User: My target is a thioredoxin-dependent peroxiredoxin from Betaproteobacteria: MFQIGETVVNVKGPSTAGDFDLQAQRGRWVVLYFYPKDNTSACTIEARDFTAAVPQFEALNAKVIGVSRDSVKTHEGFCARQELGIELVSDKSEELCTAFDVIKPKVMYGKPCRGIVRSTFLIDPQGKLAFEWRGVKVPGHVEAVLEKIRELS

The starting design is a 94-residue minibinder: DLLKKYLEELVELLGAENAKFNIEDDDSIQITFNYNGSLVDITAYLDKEKNILTFTIDLEKGDDDDYFEISVKNPDSPEEVEEALEFLRKAIAQ

In silico complex, binder last:
């Protein structure tokens, strides 16, 4: 788990754009957001909200990257059906989810289960963690991210 | 087909109405419905290589959402699948 001001390392994986590597993004802001599952209602709204704001992120020298444990094939279908304009990374190994501590193991009614905490990490042009949101509520979130980048720029 | 049957059983156990199925591919199916003021999204996914059935649930109420998943290690056991469906019913009805 990374701390504010720490260099974020070892963030890479297959994506809808081929292979994503955070280190290759130096020189621009990266909005790295984690969500539970493609095609669910909240995740669709969040992805569409980020997509609608892509021109505003680009004006701030920022790129939006979504991460879930879905396959690249599932991501590609999600992007096509919802007309998404953001890159989605496949974390089937759960290495990224684990590194950012967004998986919450639970035992409910005597059975093990898992929760995923909707989270967003703002990484600056030098690759340092600048801000994080955990337990994200989708309404208004994209606007909050845009405002934080403006504040820290 | 079999995944659809499991989700139909869950909808019946809940007494939910007006569920909508979204079929994603051969190995997974998603259902969306409203229950007790929550919007419920459920995916049933079968990993055929490992023979593991996973149910995922996204519960949305107001501005909040909560996500759970549970796996069935022996999906050929009707008892284990029924136990998982009862767990889902309890989690959704809470």
């Amino acid at each position: 788990m990374f701390q504010i001001g720490e260099t974020v390392v070892n963030v890479k994986g297959p994506s809808t754009a081929g292979d994503f590597d955070l280190q290759a993004q130096r020189g621009r802001w990266v909005v790295l957001y984690f969500y539970p599952k493609d095609n669910t209602s909240a995740c669709t709204i969040e992805a569409r909200d980020f997509t609608a704001a892509v021109p505003q992120f680009e004006a701030l020298n920022a790129k939006v990257i979504g991460v879930s444990r879905d396959s690249v094939k599932t991501h590609e279908g999600f992007c096509a059906r919802q007309e998404l304009g953001i890159e989605l990374v496949s974390d089937k190994s759960e290495e990224l989810c684990t590194a950012f501590d967004v998986i919450k193991p639970k035992v409910m009614y005597g059975k093990p289960c898992r929760g995923i905490v909707r989270s967003t990490f703002l990484i600056d042009p030098q690759g340092k963690l600048a801000f994080e949101w955990r337990g994200v509520k989708v309404p208004g979130h994209v606007e909050a991210v845009l405002e934080k980048i403006r504040e820290l720029s | 087909d079999l995944l659809k049957k499991y989700l139909e059983e869950l909808v019946e156990l809940l007494g939910a109405e007006n569920a909508k199925f979204n079929i994603e591919d051969d190995d997974s199916i998603q259902i969306t419905f409203n229950y007790n003021g929550s919007l419920v999204d459920i995916t049933a996914y079968l990993d055929k290589e490992k023979n593991i059935l996973t149910f995922t649930i996204d519960l949305e109420k107001g501005d909040d959402d909560d996500y759970f998943e549970i796996s069935v290690k022996n999906p050929d056991s009707p008892e284990e699948v029924e136990e998982a469906l009862e767990f889902l019913r309890k989690a959704i009805a809470q």

How does it sit on the target?

Reply: The structures and outcomes discussed here are computed predictions, unverified by measurement. The binder's fifth strand runs along the target, with its Glu69 pairing backbone to backbone with target Arg114. Its second helix covers target Met108, Tyr109 and Lys111, while its middle strands meet the target from Lys37 to Ala42.

User: What does F68K+E69Q do in the first round?

Reply: Predicted affinity decreases sharply. Binder Phe68 originally rests on target Met108, and Glu69 forms salt bridges with target Arg69 and Arg114. The variant cannot be placed reliably, so its contacts are unknown. Losing a ring and a negative charge plausibly suits this greasy, basic patch poorly.

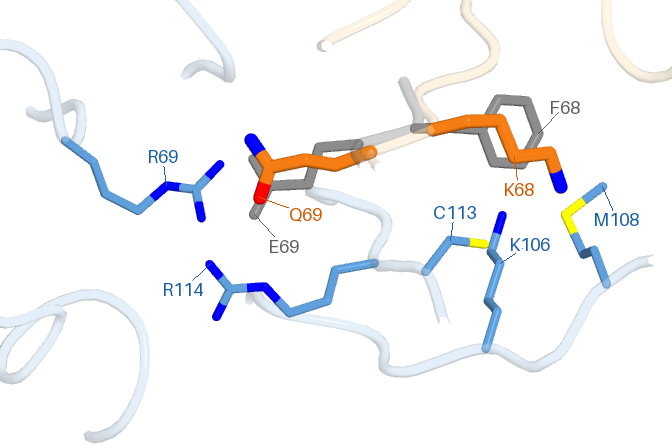
F68K+E69Q laid onto the earlier pose near target Arg69, Met108 and Arg114, with old side chains gray, new ones orange and target residues blue. These views use one predicted model apiece and draw its polar contacts as dashes; only those that persist from model to model count as bonds in the text.

User: And D65E+F87V?

Reply: Predicted binding is greatly improved, making this the best design so far. Binder Glu65 keeps the salt bridge to target Arg118 but leaves Ala42. The smaller Val87 retains target Met108 and Lys111 while releasing Tyr109 and Cys113, and binder Ile70 now reaches that cysteine. Less bulk may let the surfaces settle together, though either mutation could be responsible.

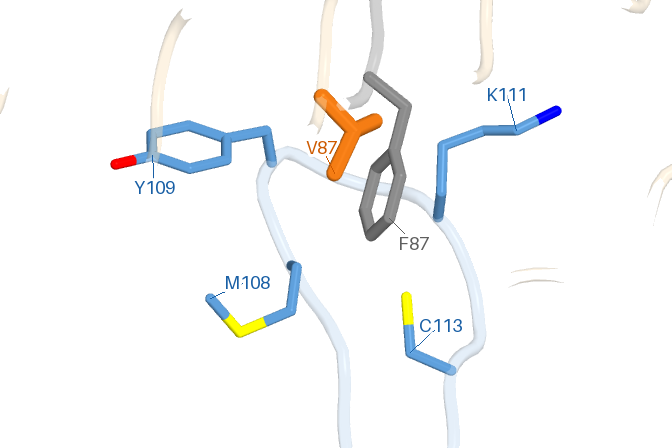
F87V beside target Met108, Tyr109, Lys111 and Cys113.

User: What about D25E+D63A?

Reply: Predicted affinity increases, and both mutations carry forward. Binder Asp25 has no stable partner, whereas the longer Glu25 reaches target Lys73 and Thr74 and pairs with Arg81. Binder Ala63 sits against target Pro139, which the aspartate only grazes. Extra reach and a nonpolar neighbor for proline may each help.

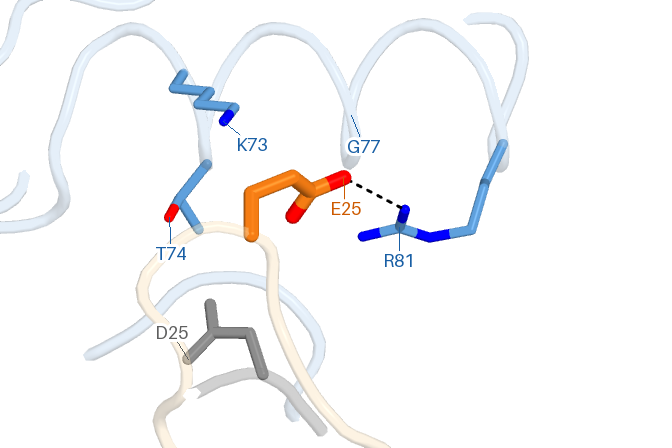
D25E near target Lys73, Thr74 and Arg81, with the old binder laid onto the new pose.

User: How does E65R+E69S fare?

Reply: It is expected to be a much weaker binder. Binder Arg65 loses the salt bridge to target Arg118 and only brushes Ser41 and Ala42. Binder Ser69 keeps the backbone pairing and hydrogen-bonds to target Arg69, but forms no salt bridges. Removing acids that face an arginine-rich surface is the likely cost.

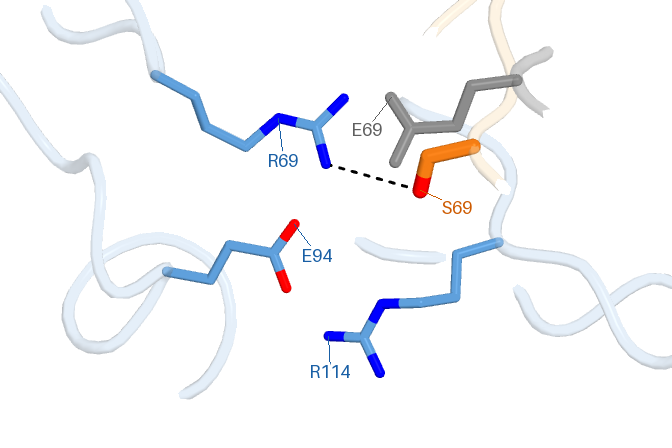
E69S with target Arg69, Glu94 and Arg114.

User: What happens with E60A+E69Q?

Reply: The predicted effect is strongly negative. Binder Ala60 loses the glutamate's contacts with target Ser41 and Ala42, including a hydrogen bond. Gln69 preserves the strand pairing, but offers a hydrogen bond to target Arg69 in place of the salt bridges. Either loss could matter.

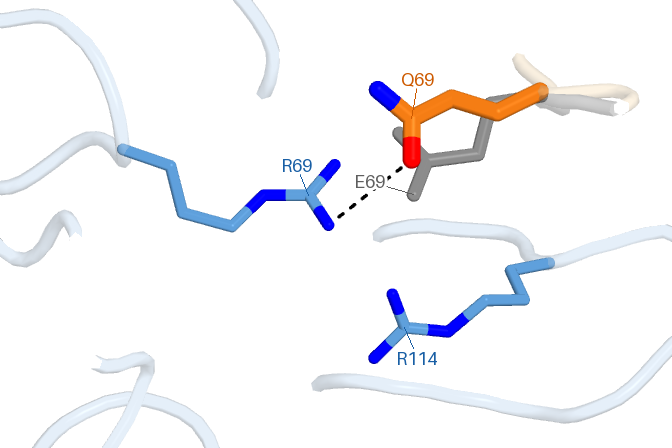
E69Q facing target Arg69 and Arg114.

User: And E25D+E69Q?

Reply: Predicted binding is greatly reduced. The shorter binder Asp25 loses target Lys73 and Arg81 and scarcely reaches Thr74, while Gln69 again gives up its salt bridges. These repeated setbacks suggest that the charge at binder position 69 matters, although none of these rounds changes it alone.

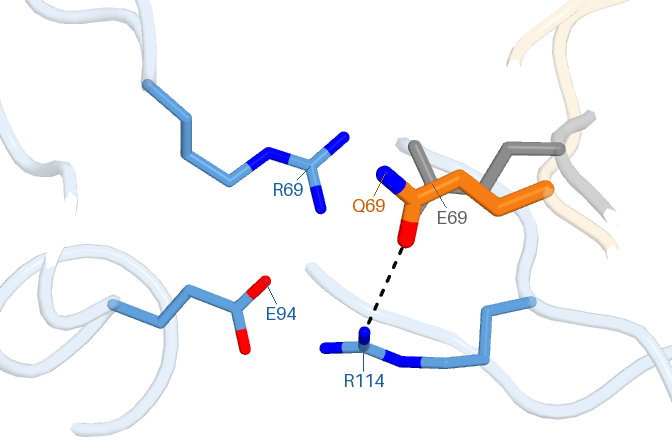
E69Q among target Arg69, Glu94 and Arg114.

User: What does T43D+K90V do?

Reply: Predicted affinity decreases. Binder Asp43 adds a salt bridge to target Lys37, which the threonine merely touches, but binder Glu24 loses its own bridge to that lysine. Val90 stays against target Tyr109 without the backbone hydrogen bond made by binder Lys90. The new charge pair may simply replace an existing one, leaving other losses uncompensated.

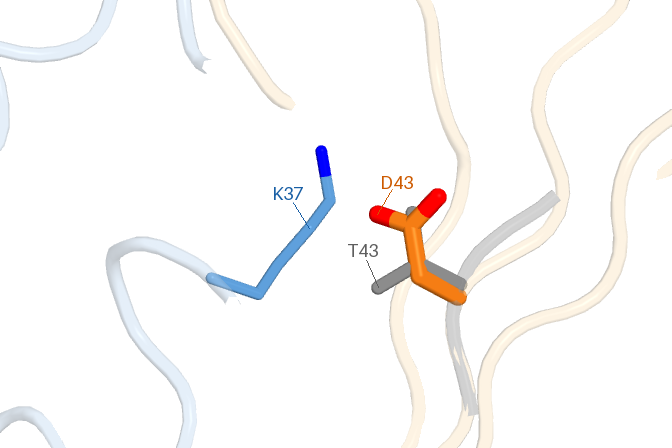
T43D next to target Lys37.

User: How about D41N+V87D?

Reply: It is far inferior by the score. Binder Asn41 preserves the aspartate's contacts with target Thr40 and Ser41. Asp87 trades the valine's packing against target Met108 and Lys111 for a salt bridge to that lysine. Placing a carboxylate in a largely nonpolar spot is probably costly, though the lost charge at binder position 41 may contribute.

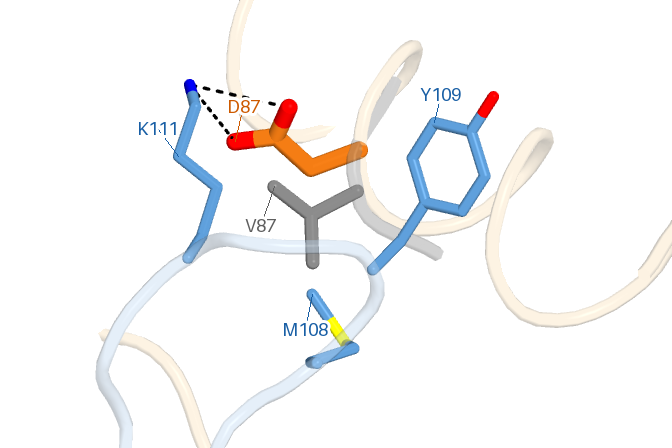
V87D beside target Met108, Tyr109 and Lys111.

User: What comes of Q30M+E65D?

Reply: Predicted binding is reduced. Binder Met30 lies against target Asn39 and Thr40 but loses the glutamine's hydrogen bond to the Asn39 backbone. Binder Asp65 switches from target Arg118 to Lys106. Aspartate does reach Arg118 in the starting design, so length alone cannot explain that switch.

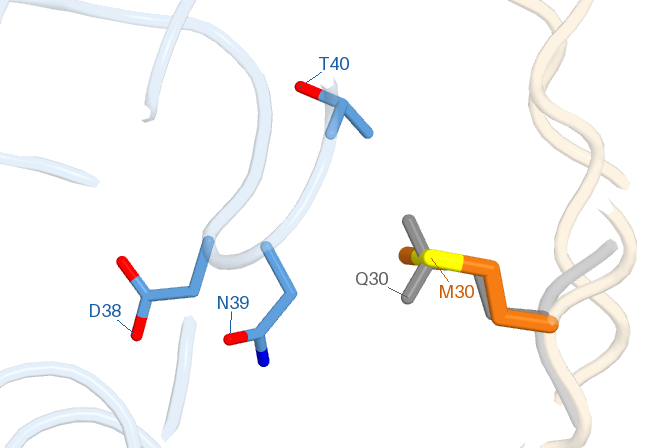
Q30M along target Asp38, Asn39 and Thr40.

User: What is the effect of F68Y+V87T?

Reply: The variant is expected to be a weaker binder. Binder Tyr68 keeps the phenylalanine's contacts with target Met108 and Cys113 and also leans on Lys106, while binder Asp66 loses its salt bridge to that lysine. Binder Thr87 touches target Met108 and Lys111 as the valine does. The cost may come from the lost bridge, or from bringing two hydroxyl groups into a mostly nonpolar patch.

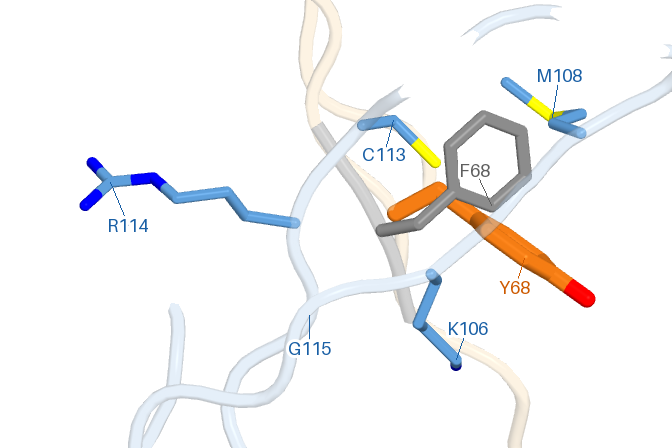
F68Y beside target Lys106, Met108 and Cys113.

User: And E24L+E60L?

Reply: This is expected to be a stronger binder, and it becomes the best design so far. Leu24 rests on target Asn39, giving up a hydrogen bond there and a salt bridge to Lys37, but also removing a negative charge near target Asp70. Binder Leu60 keeps contact with target Ala42 without the former hydrogen bond. Reduced repulsion and easier burial may outweigh the lost polar bonds.

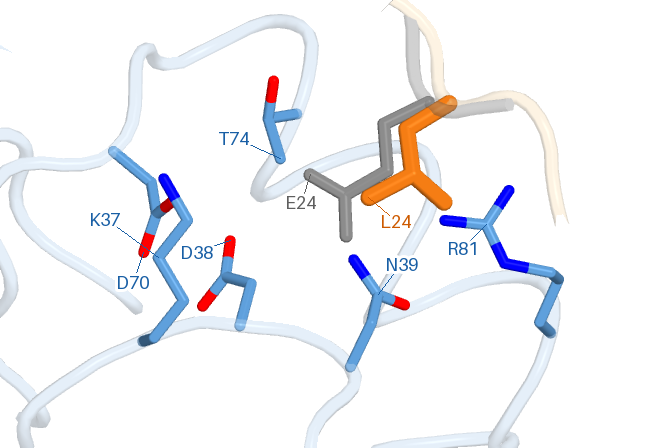
E24L near target Lys37, Asn39 and Asp70.

User: What about K5E+E12K?

Reply: Predicted binding is essentially unchanged, so the pair is not kept. Both positions lie in the binder's first helix and make no lasting contact with the target before or after, which probably explains why reversing their charges matters little.

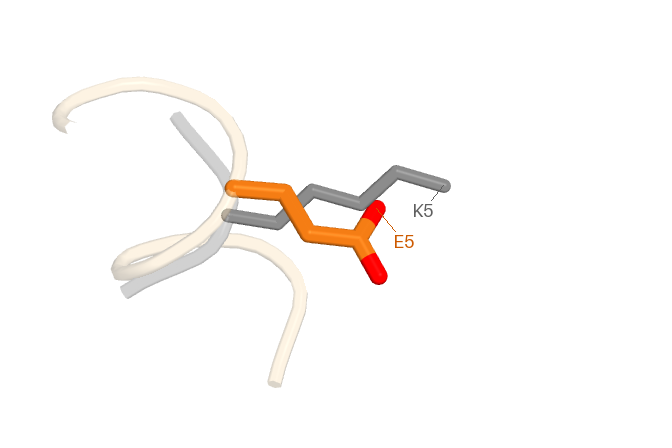
K5E, with no target residue close enough to draw.

User: How does E65M+Q94E turn out?

Reply: The predicted effect is negative. Binder Met65 touches target Ala42 and Val138 instead of pairing with Arg118, and binder Asp58 loses its bridge to that arginine too. Binder Glu94 keeps the glutamine's hydrogen bond to target Tyr109. Depriving the arginine of its acidic partners seems the likelier cause.

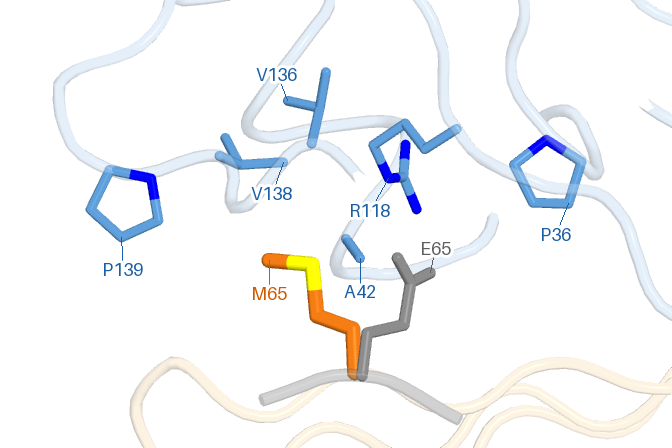
E65M with target Ala42, Arg118 and Val138.

User: What does N22T+D58Q do?

Reply: Predicted affinity stays about level, and neither mutation is kept. Binder position 22 has no steady partner either way. Gln58 exchanges the salt bridge to target Arg118 for hydrogen bonds to Thr40 and the backbone of Ser41 and Ala42, apparently an even trade.

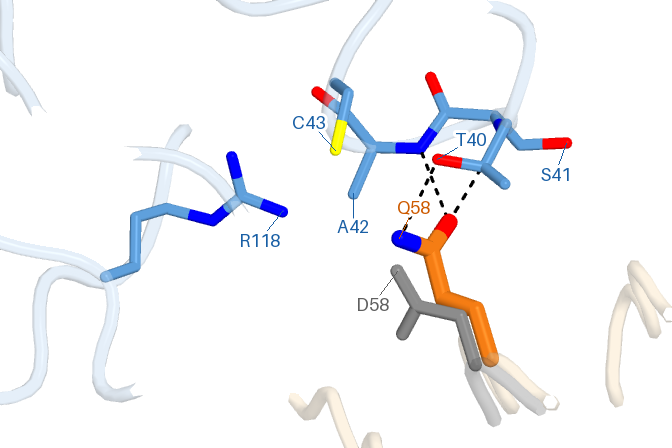
D58Q among target Thr40, Ser41, Ala42 and Arg118.

User: And D41K+Y45R?

Reply: Predicted affinity decreases steeply. Binder Lys41 still touches target Thr40 and Ser41 but loses the aspartate's hydrogen bonds to the serine. Arg45 replaces a binder tyrosine that has no regular partner, putting positive charge near target Lys92. Lost bonding and repulsion may both contribute.

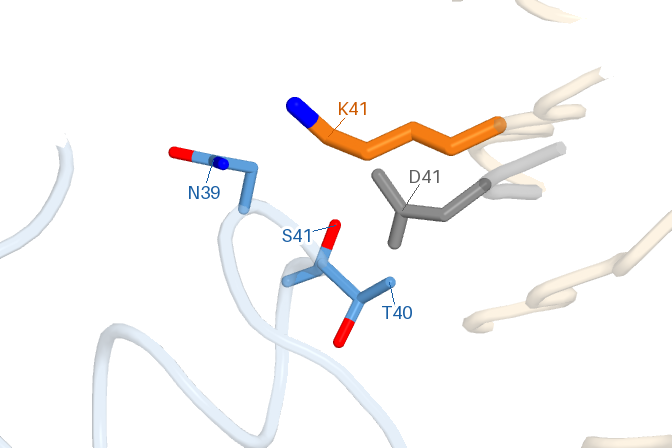
D41K beside target Asn39, Thr40 and Ser41.

User: How about T43I+D58Q?

Reply: The predicted effect is about neutral, so the best design so far stands. Binder Ile43 touches target Lys37 as the threonine does. Gln58 again swaps target Arg118 for hydrogen bonds along Thr40 to Ala42, perhaps tolerably because binder Glu65 still pairs with the arginine.

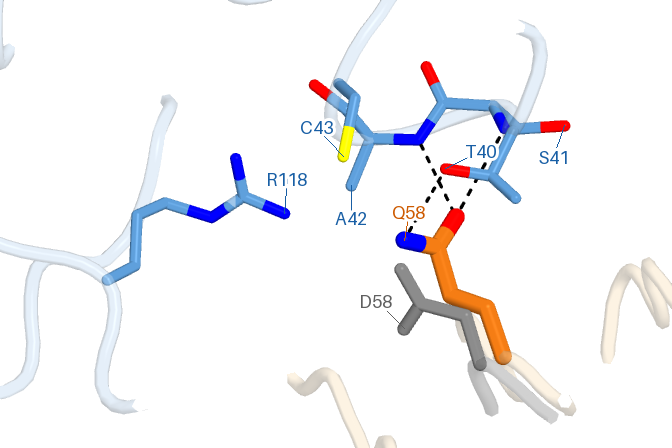
D58Q near target Thr40, Ser41, Ala42 and Arg118.

User: Which design is best overall?

Reply: The one carrying E24L+D25E+E60L+D63A+D65E+F87V, whose predicted binding is greatly improved over the start: DLLKKYLEELVELLGAENAKFNILEDDSIQITFNYNGSLVDITAYLDKEKNILTFTIDLLKGADEDYFEISVKNPDSPEEVEEALEVLRKAIAQ

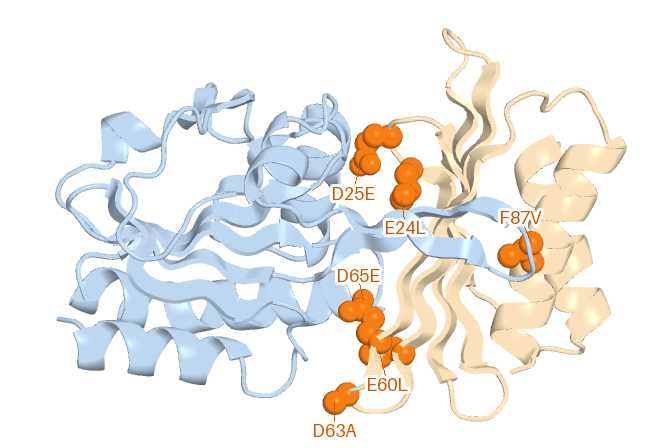
The final complex, with the target pale blue, the binder pale orange and side chains that differ from the start as orange spheres.

User: What does this target want from a binder?

Reply: The predictions favor an acidic fifth strand, with Glu69 facing target Arg69 and Arg114, and Glu65 facing target Arg118. Against target Met108 they favor nonpolar side chains, as in binder Phe68 and Val87. Along the target's Asp38 to Ser41 stretch, they favor hydrogen-bonding residues at binder positions 30 and 41, flanked by leucines at 24 and 60. Binder Glu25 usefully reaches target Arg81, and a small Ala63 fits target Pro139.

They disfavor removing the acids at binder positions 65 and 69, adding polarity at 68 and 87, or placing positive charges at 41 and 45. Because the mutations come in pairs, each single-position preference remains an inference.